# Antibody replacements at the PPT2 interface

The target was human PPT2, a lysosomal thioesterase. Its binding site consisted of surface loops flanked by helices and strands, and the binder was an antibody Fv.

Target sequence: SYKPVIVVHGLFDSSYSFRHLLEYINETHPGTVVTVLDLFDGRESLRPLWEQVQGFREAVVPIMAKAPQGVHLICYSQGGLVCRALLSVMDDHNVDSFISLSSPQMGQYGDTDYLKWLFPTSMRSNLYRICYSPWGQEFSICNYWHDPHHDDLYLNASSFLALINGERDHPNATVWRKNFLRVGHLVLIGGPDDGVITPWQSSFFGFYDANETVLEMEEQLVYLRDSFGLKTLLARGAIVRCPMAGISHTAWHSNRTLYETCIEPWLS

Starting design: VH: QVQLVQSGAEVKKPGSSVKVSCKASGGTFSNYAISWVRQAPGQGLEYLGYIIPEYGTANYNEKFKGRVTITADKSTSTAYMELSSLRSEDTAVYYCARGSKWFDSTPYYMDVWGQGTMVTVSS VL: DVVMTQSPLSLPVTLGQPASISCRSSQSLVHSDGNTYLYWFQQRPGQSPRRLIYKVSNRDSGVPDRFSGSGSGTDFTLKISRVEAEDVGVYYCMQGTYWPYTFGQGTKLEIK

A model of the two together, with the target as the first chain:
Amino acid sequence: SYKPVIVVHGLFDSSYSFRHLLEYINETHPGTVVTVLDLFDGRESLRPLWEQVQGFREAVVPIMAKAPQGVHLICYSQGGLVCRALLSVMDDHNVDSFISLSSPQMGQYGDTDYLKWLFPTSMRSNLYRICYSPWGQEFSICNYWHDPHHDDLYLNASSFLALINGERDHPNATVWRKNFLRVGHLVLIGGPDDGVITPWQSSFFGFYDANETVLEMEEQLVYLRDSFGLKTLLARGAIVRCPMAGISHTAWHSNRTLYETCIEPWLS
Amino acid sequence: QVQLVQSGAEVKKPGSSVKVSCKASGGTFSNYAISWVRQAPGQGLEYLGYIIPEYGTANYNEKFKGRVTITADKSTSTAYMELSSLRSEDTAVYYCARGSKWFDSTPYYMDVWGQGTMVTVSS
Amino acid sequence: DVVMTQSPLSLPVTLGQPASISCRSSQSLVHSDGNTYLYWFQQRPGQSPRRLIYKVSNRDSGVPDRFSGSGSGTDFTLKISRVEAEDVGVYYCMQGTYWPYTFGQGTKLEIK
């Protein structure tokens, strides 16, 4: 039988968005128990990410307990950051495949319709003034805002991303790294036509330098220092990269070719 | 100095399939996107899809989904485009083109083109 | 799909005179990263297309400086300051911001 699958949704999202993904899993892995977590839906997805991590942790504990052989995580967009934090804070997780669907793993620096709706007069060049304030950090989208032109403010003000990346010292860094390294596979999915995740290479732990040149995962300080285990995972052969063009941000969980190429092989 | 050399012209009947090859020489292949574009006689350009050979990931213009398959063989530095259920309106010159590396900001925008392969569909 | 509309579709020009080709998109081509993925290609008679301009205004290597691109949002222009005999062919704009990538209909440049 197949391991259970837990699905974690993204910003302004809900469990219904995954009905096509559920259909694909049922077709290729019949009998798989799939749970799409119905927490922090819609506007509730704007709550601070540490609140969301706590809530999702409480929801996944009983599912993992019933599956001692392990589970898989499929985590979409903002949900991929929630899942990565879960894997760091849970010393008893039993996740085999962590499948990250177009998640802003190294942060977000893009002018999107989501940001215009939330902060209608702001542009990416000045959003740091809002996001790197205590008030701004109360919104999930600001918890992973990463302005490459204000890195000192990011490192000081980020209440979430700089901590889970090990970019700012904290007493739990060694334990979080140990916990994250318990994962069997890290499957990174994204592509240039996403249109929301900016740079799209953030889904592969790439990000801008100060000149807005994208540096790959292996060029990032967090990789080189192995601050949360990326270098160790790559050396272990546990990182799978699956880039696919031609998929918009809202289509990652409803594209059959993407599922068959990038997701299906990892749902043992 | 990379060059893309395509297979020769083909004449096909309606309902059959055609497979066009695109071989890269003089440069690296696997970590670049390879695009396929067609041009019907006297008409403009139409994008079919692409592949990144390093990862085997391909995607297609929805207009052709179900009929087009794009593959690559890294060991021979060759990409393939197969179009099935051919119709007379599929008569066109089919081009392959190489983009930039997959992680660049513009990995799929065709800076090097093959010579083209004429596919004629007639009964 | 994003519709790319070129004008004129046919452009007879006297040698040495300027030429201007317009391209309009059905929606803004400004990406969330601030770039505009608008491209120009030249196809000489009997040849494969050649990329001339990338990201609105950047000339590719080997493209003469008499070619220039401009525009923003939905409206873009390719200009040739002085048309030479070798410039005969069909010019296409292409957008790369939204999948599937789409081309304009082409503008056939001819010498009068």

All structures and effects on binding were computed, not measured in a laboratory. Binder residues carry H: (heavy) or L: (light) and are numbered sequentially along each chain; unprefixed residues belong to PPT2.

## Trial 1: H:S100R/H:K101S/L:Y101P

In CDR-L3, L:Tyr101 hydrogen-bonded to Asp193, while H:Ser100 and H:Lys101 in CDR-H3 made no stable contact. According to the prediction, these replacements made the binder far worse at holding the target. No reliable pose emerged, so contacts could not explain why.

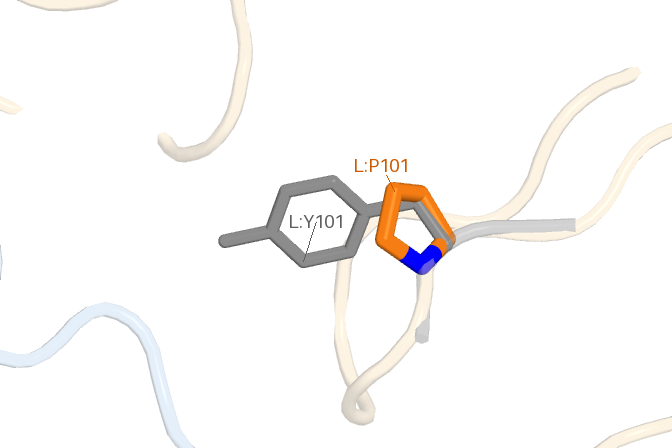
L:Y101P, with the old binder overlaid on the new pose and no target residue near enough to draw; close-ups show old side chains gray, new ones orange and target residues blue. These views use one predicted model apiece and draw its polar contacts as dashes; some don't hold up in repeat predictions, and the text doesn't count them.

## Trial 2: H:F103L/L:Y101P

H:Phe103 in CDR-H3 lay against Glu216 and bonded to Gln201 through its backbone; L:Tyr101 held Asp193. Binding probably dropped, per the model, and the starting design stayed. Leucine kept the backbone bond but leaned on Trp200 instead. Proline, lacking tyrosine's hydroxyl and reach, lost Asp193. Either change could have mattered.

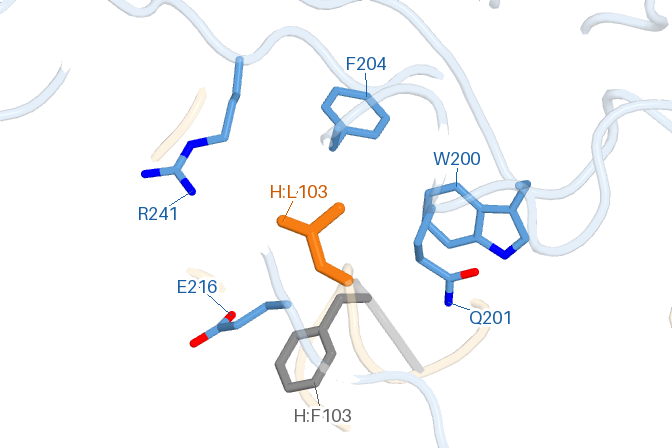
H:F103L with Trp200, Gln201, Phe204, Glu216 and Arg241.

## Trial 3: H:K101R/L:Y98R/L:Y101P

Of the old residues, only L:Tyr101 engaged the target, at Asp193. Predicted binding came out far stronger than for the starting design, and all three replacements were kept. H:Arg101 formed a salt bridge with Glu216, L:Arg98 grazed Asp193, and L:Pro101 made no lasting contact, while H:Tyr108 gained a hydrogen bond to Asp193. Arginine's longer reach and broad charged group plausibly suited Glu216 better than lysine did.

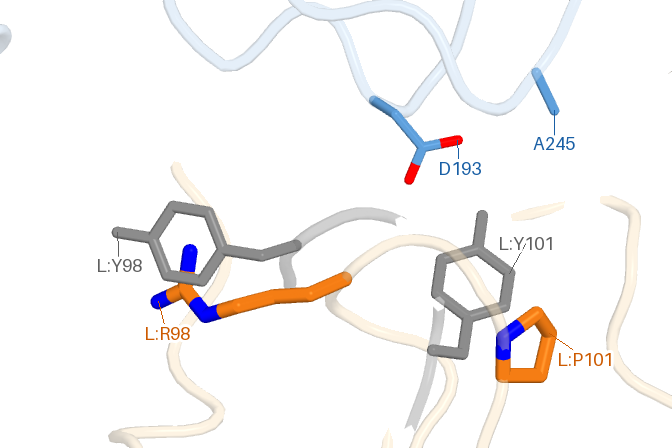
L:Y101P and L:Y98R with Asp193 and Ala245.

## Trial 4: H:N59H/H:R101K/L:R98Y

H:Asn59 in CDR-H2 bonded to the Ala245 backbone, H:Arg101 paired with Glu216, and L:Arg98 grazed Asp193. Following these replacements, the target was expected to be bound worse than by the best design so far. Histidine kept the bond and rested against Met244 and Gly246, but neither other residue held a contact. The broken salt bridge was a likely cost.

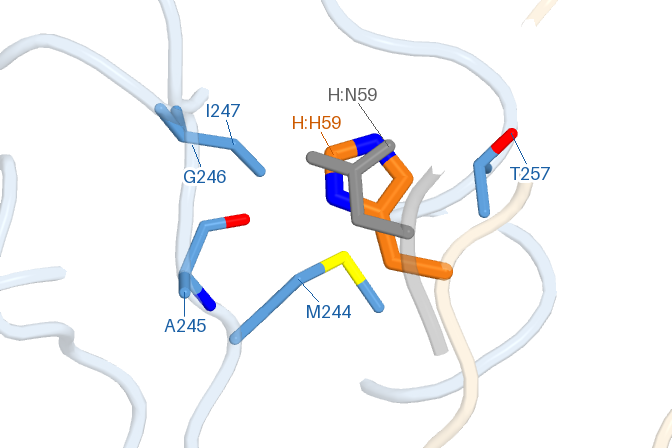
H:N59H with Met244, Ala245, Gly246, Ile247 and Thr257.

## Trial 5: H:R101K/L:R98Y/L:P101L

H:Arg101 met Glu216 and L:Arg98 brushed Asp193, while L:Pro101 had no regular partner. The prediction made this variant far worse at holding the target. None of the new residues engaged PPT2. Losing the salt bridge probably contributed, though the contacts did not explain the size of the drop.

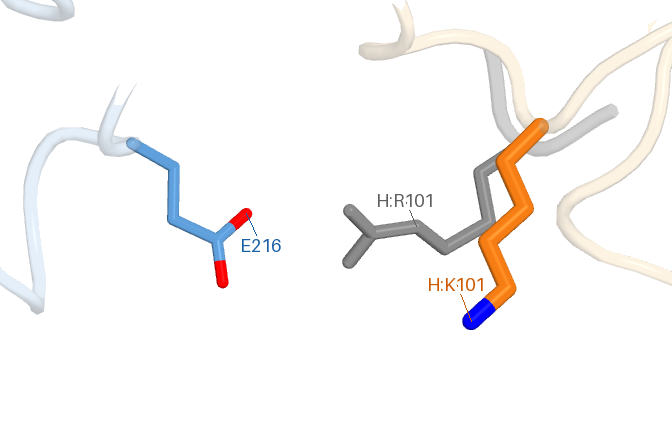
H:R101K with Glu216.

## Trial 6: H:S30R/H:R101K/L:R98Y

The same arginines, at Glu216 and Asp193, were replaced along with H:Ser30, a CDR-H1 residue outside the interface. Modelled binding dropped. L:Tyr98 still grazed Asp193, but H:Lys101 lost Glu216 and H:Arg30 found no partner, suggesting that an arginine elsewhere was no substitute.

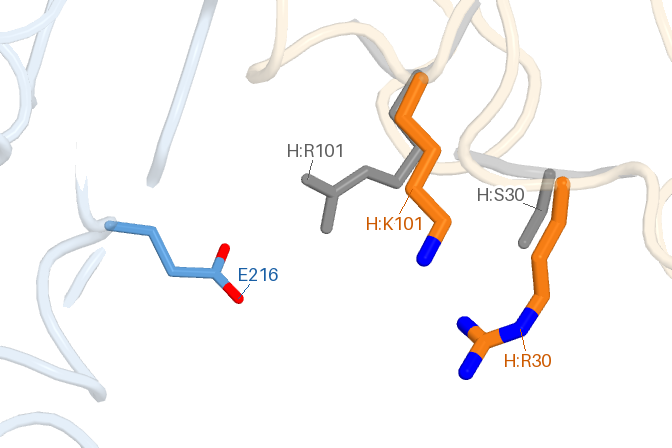
H:R101K and H:S30R with Glu216.

## Trial 7: H:Y50R/L:R98Y

H:Tyr50 in CDR-H2 sat against Ala245 and bonded to its backbone; L:Arg98 skimmed Asp193. Computed binding came out stronger than for the best design so far, and both replacements were carried forward. H:Arg50 kept the packing without the bond, and L:Tyr98 remained marginal. H:Thr57 gained contact with Met244 and H:Asn59 with Ala245, so CDR-H2 may have settled more closely, although the Glu216 salt bridge no longer held steadily.

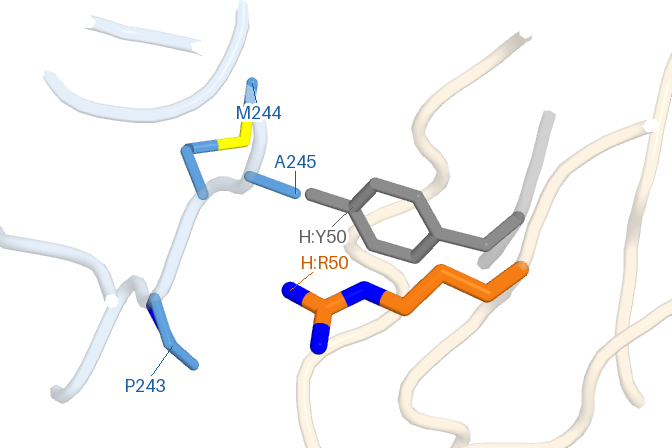
H:Y50R with Pro243, Met244 and Ala245.

## Trial 8: H:R50I/L:V30L/L:S32Y

H:Arg50 lay against Ala245. In CDR-L1, L:Ser32 bonded to the Gly195 backbone and L:Val30 had no stable contact. Following these replacements, PPT2 was predicted to be bound worse. L:Tyr32 spread across Asp111, Thr112 and Gly195 without the hydrogen bond, H:Ile50 scarcely reached Ala245, and L:Leu30 stayed uninvolved. The lost bond and looser packing around Ala245 may have outweighed the gains.

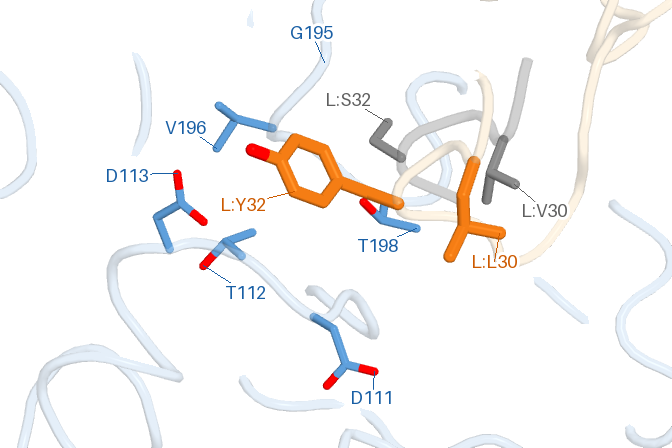
L:S32Y and L:V30L with Asp111, Thr112, Gly195 and nearby target residues.

## Trial 9: H:N31S/H:R50Y/H:R101K

H:Arg50 touched Ala245, whereas neither H:Asn31 nor, in this design, H:Arg101 had a consistent partner. According to the prediction, the replacements left the binder far worse at holding PPT2. H:Tyr50 regained its backbone bond, but the CDR-H2 packing gained in trial 7 disappeared, perhaps explaining part of the loss. H:Ser31 and H:Lys101 made no stable contact.

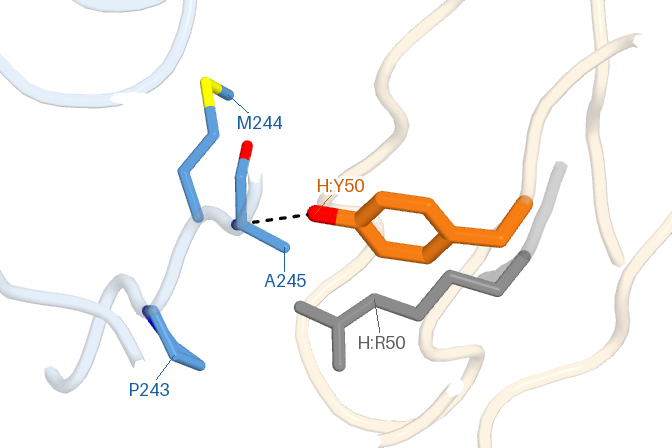
H:R50Y with Pro243, Met244 and Ala245.

## Trial 10: H:A33Y/H:R50Y/L:Y98R

H:Ala33 in CDR-H1 did not engage the target, H:Arg50 met Ala245, and L:Tyr98 brushed Asp193. Binding held about steady, per the model, and the trial 7 design stayed. Both new tyrosines pressed against Ala245, with H:Tyr50 bonding to its backbone, while L:Arg98 remained peripheral. The added ring at H:Tyr33 may have offset packing lost by H:Asn59 and L:Trp99.

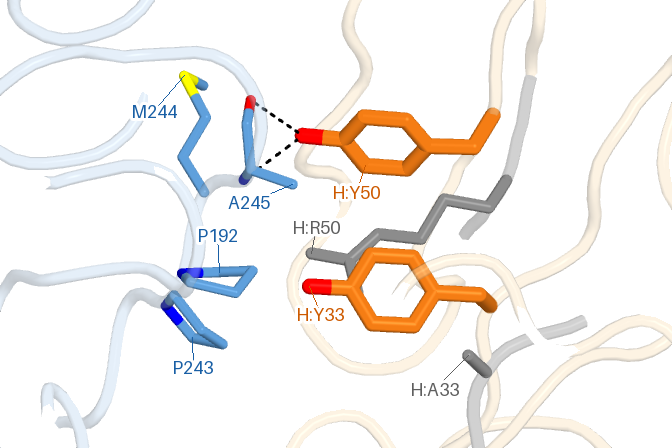
H:R50Y and H:A33Y with Pro192, Pro243, Met244 and Ala245.

## Trial 11: H:N31T/H:A33Y/H:R50I/L:H31R/L:S32Y

H:Asn31 and H:Ala33 lacked stable contacts, and H:Arg50 touched Ala245. L:His31 and L:Ser32 bonded to the backbones of Pro192 and Gly195, respectively. Predicted binding came out stronger than for the best design so far, and all five replacements were kept.

H:Tyr33 and H:Ile50 both packed against Ala245, L:Arg31 preserved the Pro192 bond, and H:Thr31 stayed uninvolved. L:Tyr32 bonded to the backbones of Gly195 and Ile197 and lay along Gly195, Val196 and Thr198. H:Ser105 gained a bond to Trp200, and the Glu216 salt bridge was present again. Because H:Ile50 and L:Tyr32 had also appeared in trial 8, their value probably depended on their neighbours.

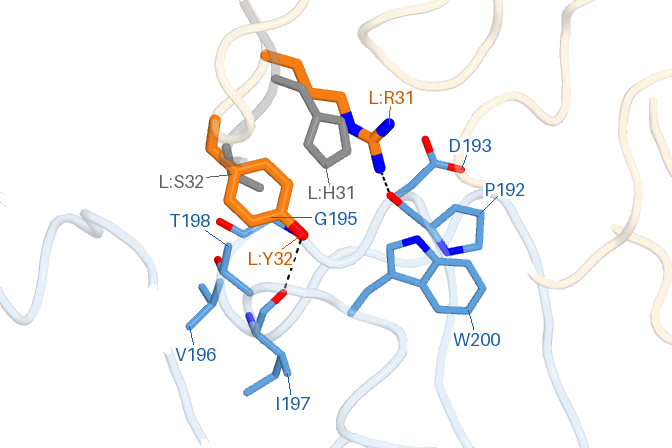
L:S32Y and L:H31R with Pro192, Gly195, Val196, Ile197, Thr198 and nearby target residues.

## Trial 12: H:G27Y/H:G56S/L:D33T

H:Gly56 grazed Thr261; H:Gly27 and L:Asp33 had no regular partner. Following these replacements, the target was expected to be bound about as well as before, and they were not adopted. H:Ser56 and L:Thr33 only brushed Thr261 and Thr198, respectively, and H:Tyr27 stayed clear, so all were probably too peripheral to matter much.

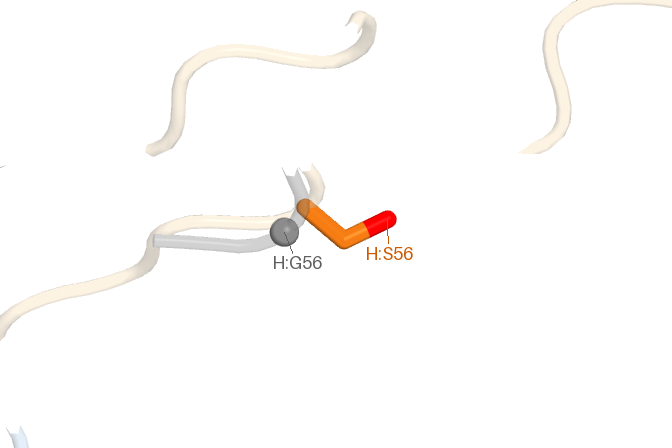
H:G56S, with no target residue near enough to draw.

## Trial 13: H:R101K/H:T106E/L:D33T

H:Arg101 paired with Glu216, while H:Thr106 and L:Asp33 were unengaged. The prediction made this variant slightly worse at holding the target. H:Glu106 found no partner, L:Thr33 skimmed Thr198, and H:Lys101 lost the salt bridge, the likeliest cost.

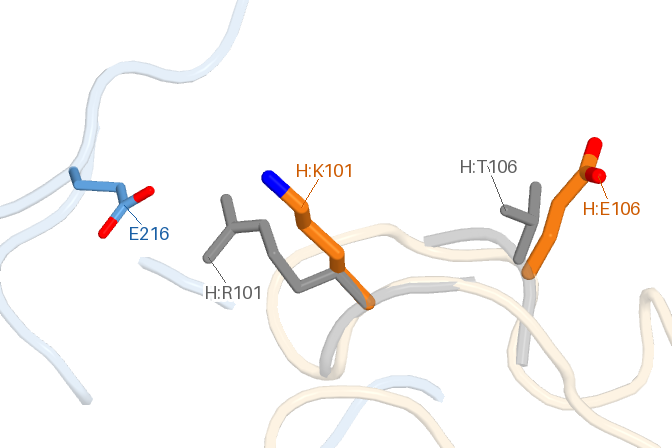
H:R101K and H:T106E with Glu216.

## Trial 14: H:N61A/H:R101K/L:D33T

Neither the framework residue H:Asn61 nor L:Asp33 held the target, whereas H:Arg101 met Glu216. Modelled binding dropped slightly. H:Ala61 stayed clear, L:Thr33 grazed Thr198 and Tyr208, and lysine again missed Glu216, which pointed to the same cause.

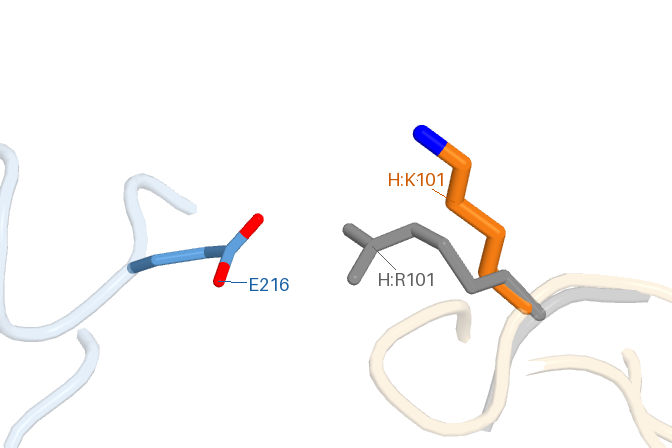
H:R101K with Glu216.

## Trial 15: L:R31E

L:Arg31 bonded to the Pro192 backbone. With the charge reversed, predicted binding came out about equal to that of the best design so far, which was retained. L:Glu31 merely brushed Gly195, L:Tyr32 lost its Ile197 bond, and H:Tyr33 left Ala245. Neither the positive charge nor these contacts appeared essential.

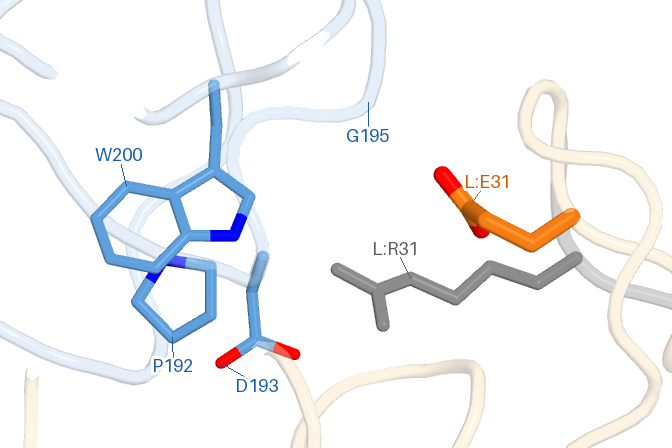
L:R31E with Pro192, Asp193, Gly195 and Trp200.

## Final design: H:N31T/H:A33Y/H:Y50I/H:K101R/L:H31R/L:S32Y/L:Y101P

The trial 11 design was the best overall, with a confidently modelled interface and far better predicted binding than the start.

Final sequence: VH: QVQLVQSGAEVKKPGSSVKVSCKASGGTFSTYYISWVRQAPGQGLEYLGIIIPEYGTANYNEKFKGRVTITADKSTSTAYMELSSLRSEDTAVYYCARGSRWFDSTPYYMDVWGQGTMVTVSS VL: DVVMTQSPLSLPVTLGQPASISCRSSQSLVRYDGNTYLYWFQQRPGQSPRRLIYKVSNRDSGVPDRFSGSGSGTDFTLKISRVEAEDVGVYYCMQGTYWPPTFGQGTKLEIK

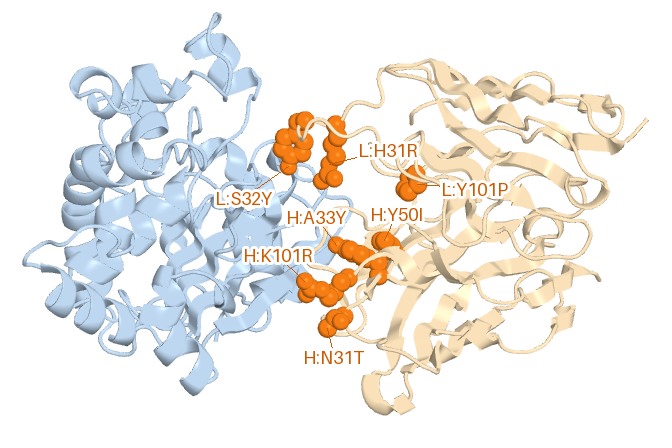
The whole final complex, with PPT2 pale blue, the binder pale orange and side chains that differ from the start as orange spheres.

## What PPT2 wanted from a binder

The predictions most consistently favored H:Arg101 opposite Glu216. Every return to lysine fared worse, although that replacement was never tested alone.

Around Ala245, they favored close packing, from H:Arg50 or from H:Ile50 with H:Tyr33, while the backbone bond of H:Tyr50 seemed dispensable. At Gly195, they favored a hydroxyl-bearing residue bonded to the target backbone, either L:Ser32 or, with suitable neighbours, L:Tyr32. The adjacent light-chain position 31 tolerated either charge.

Retained residues carried much of the remaining interface. Aromatic H:Trp102 covered Trp200, Phe204, Arg241 and Pro243, and H:Phe103 lay along Val214 to Glu216. H:Ile52 and H:Tyr55 packed against Pro243, polar H:Thr57 and H:Asn59 bonded to the backbone from Pro243 to Gly246, and H:Tyr108 held Asp193.

The predictions argued against combining H:S100R/H:K101S with L:Y101P, loosening the packing around Ala245 without compensation, and relying on added charges that had no partner on PPT2.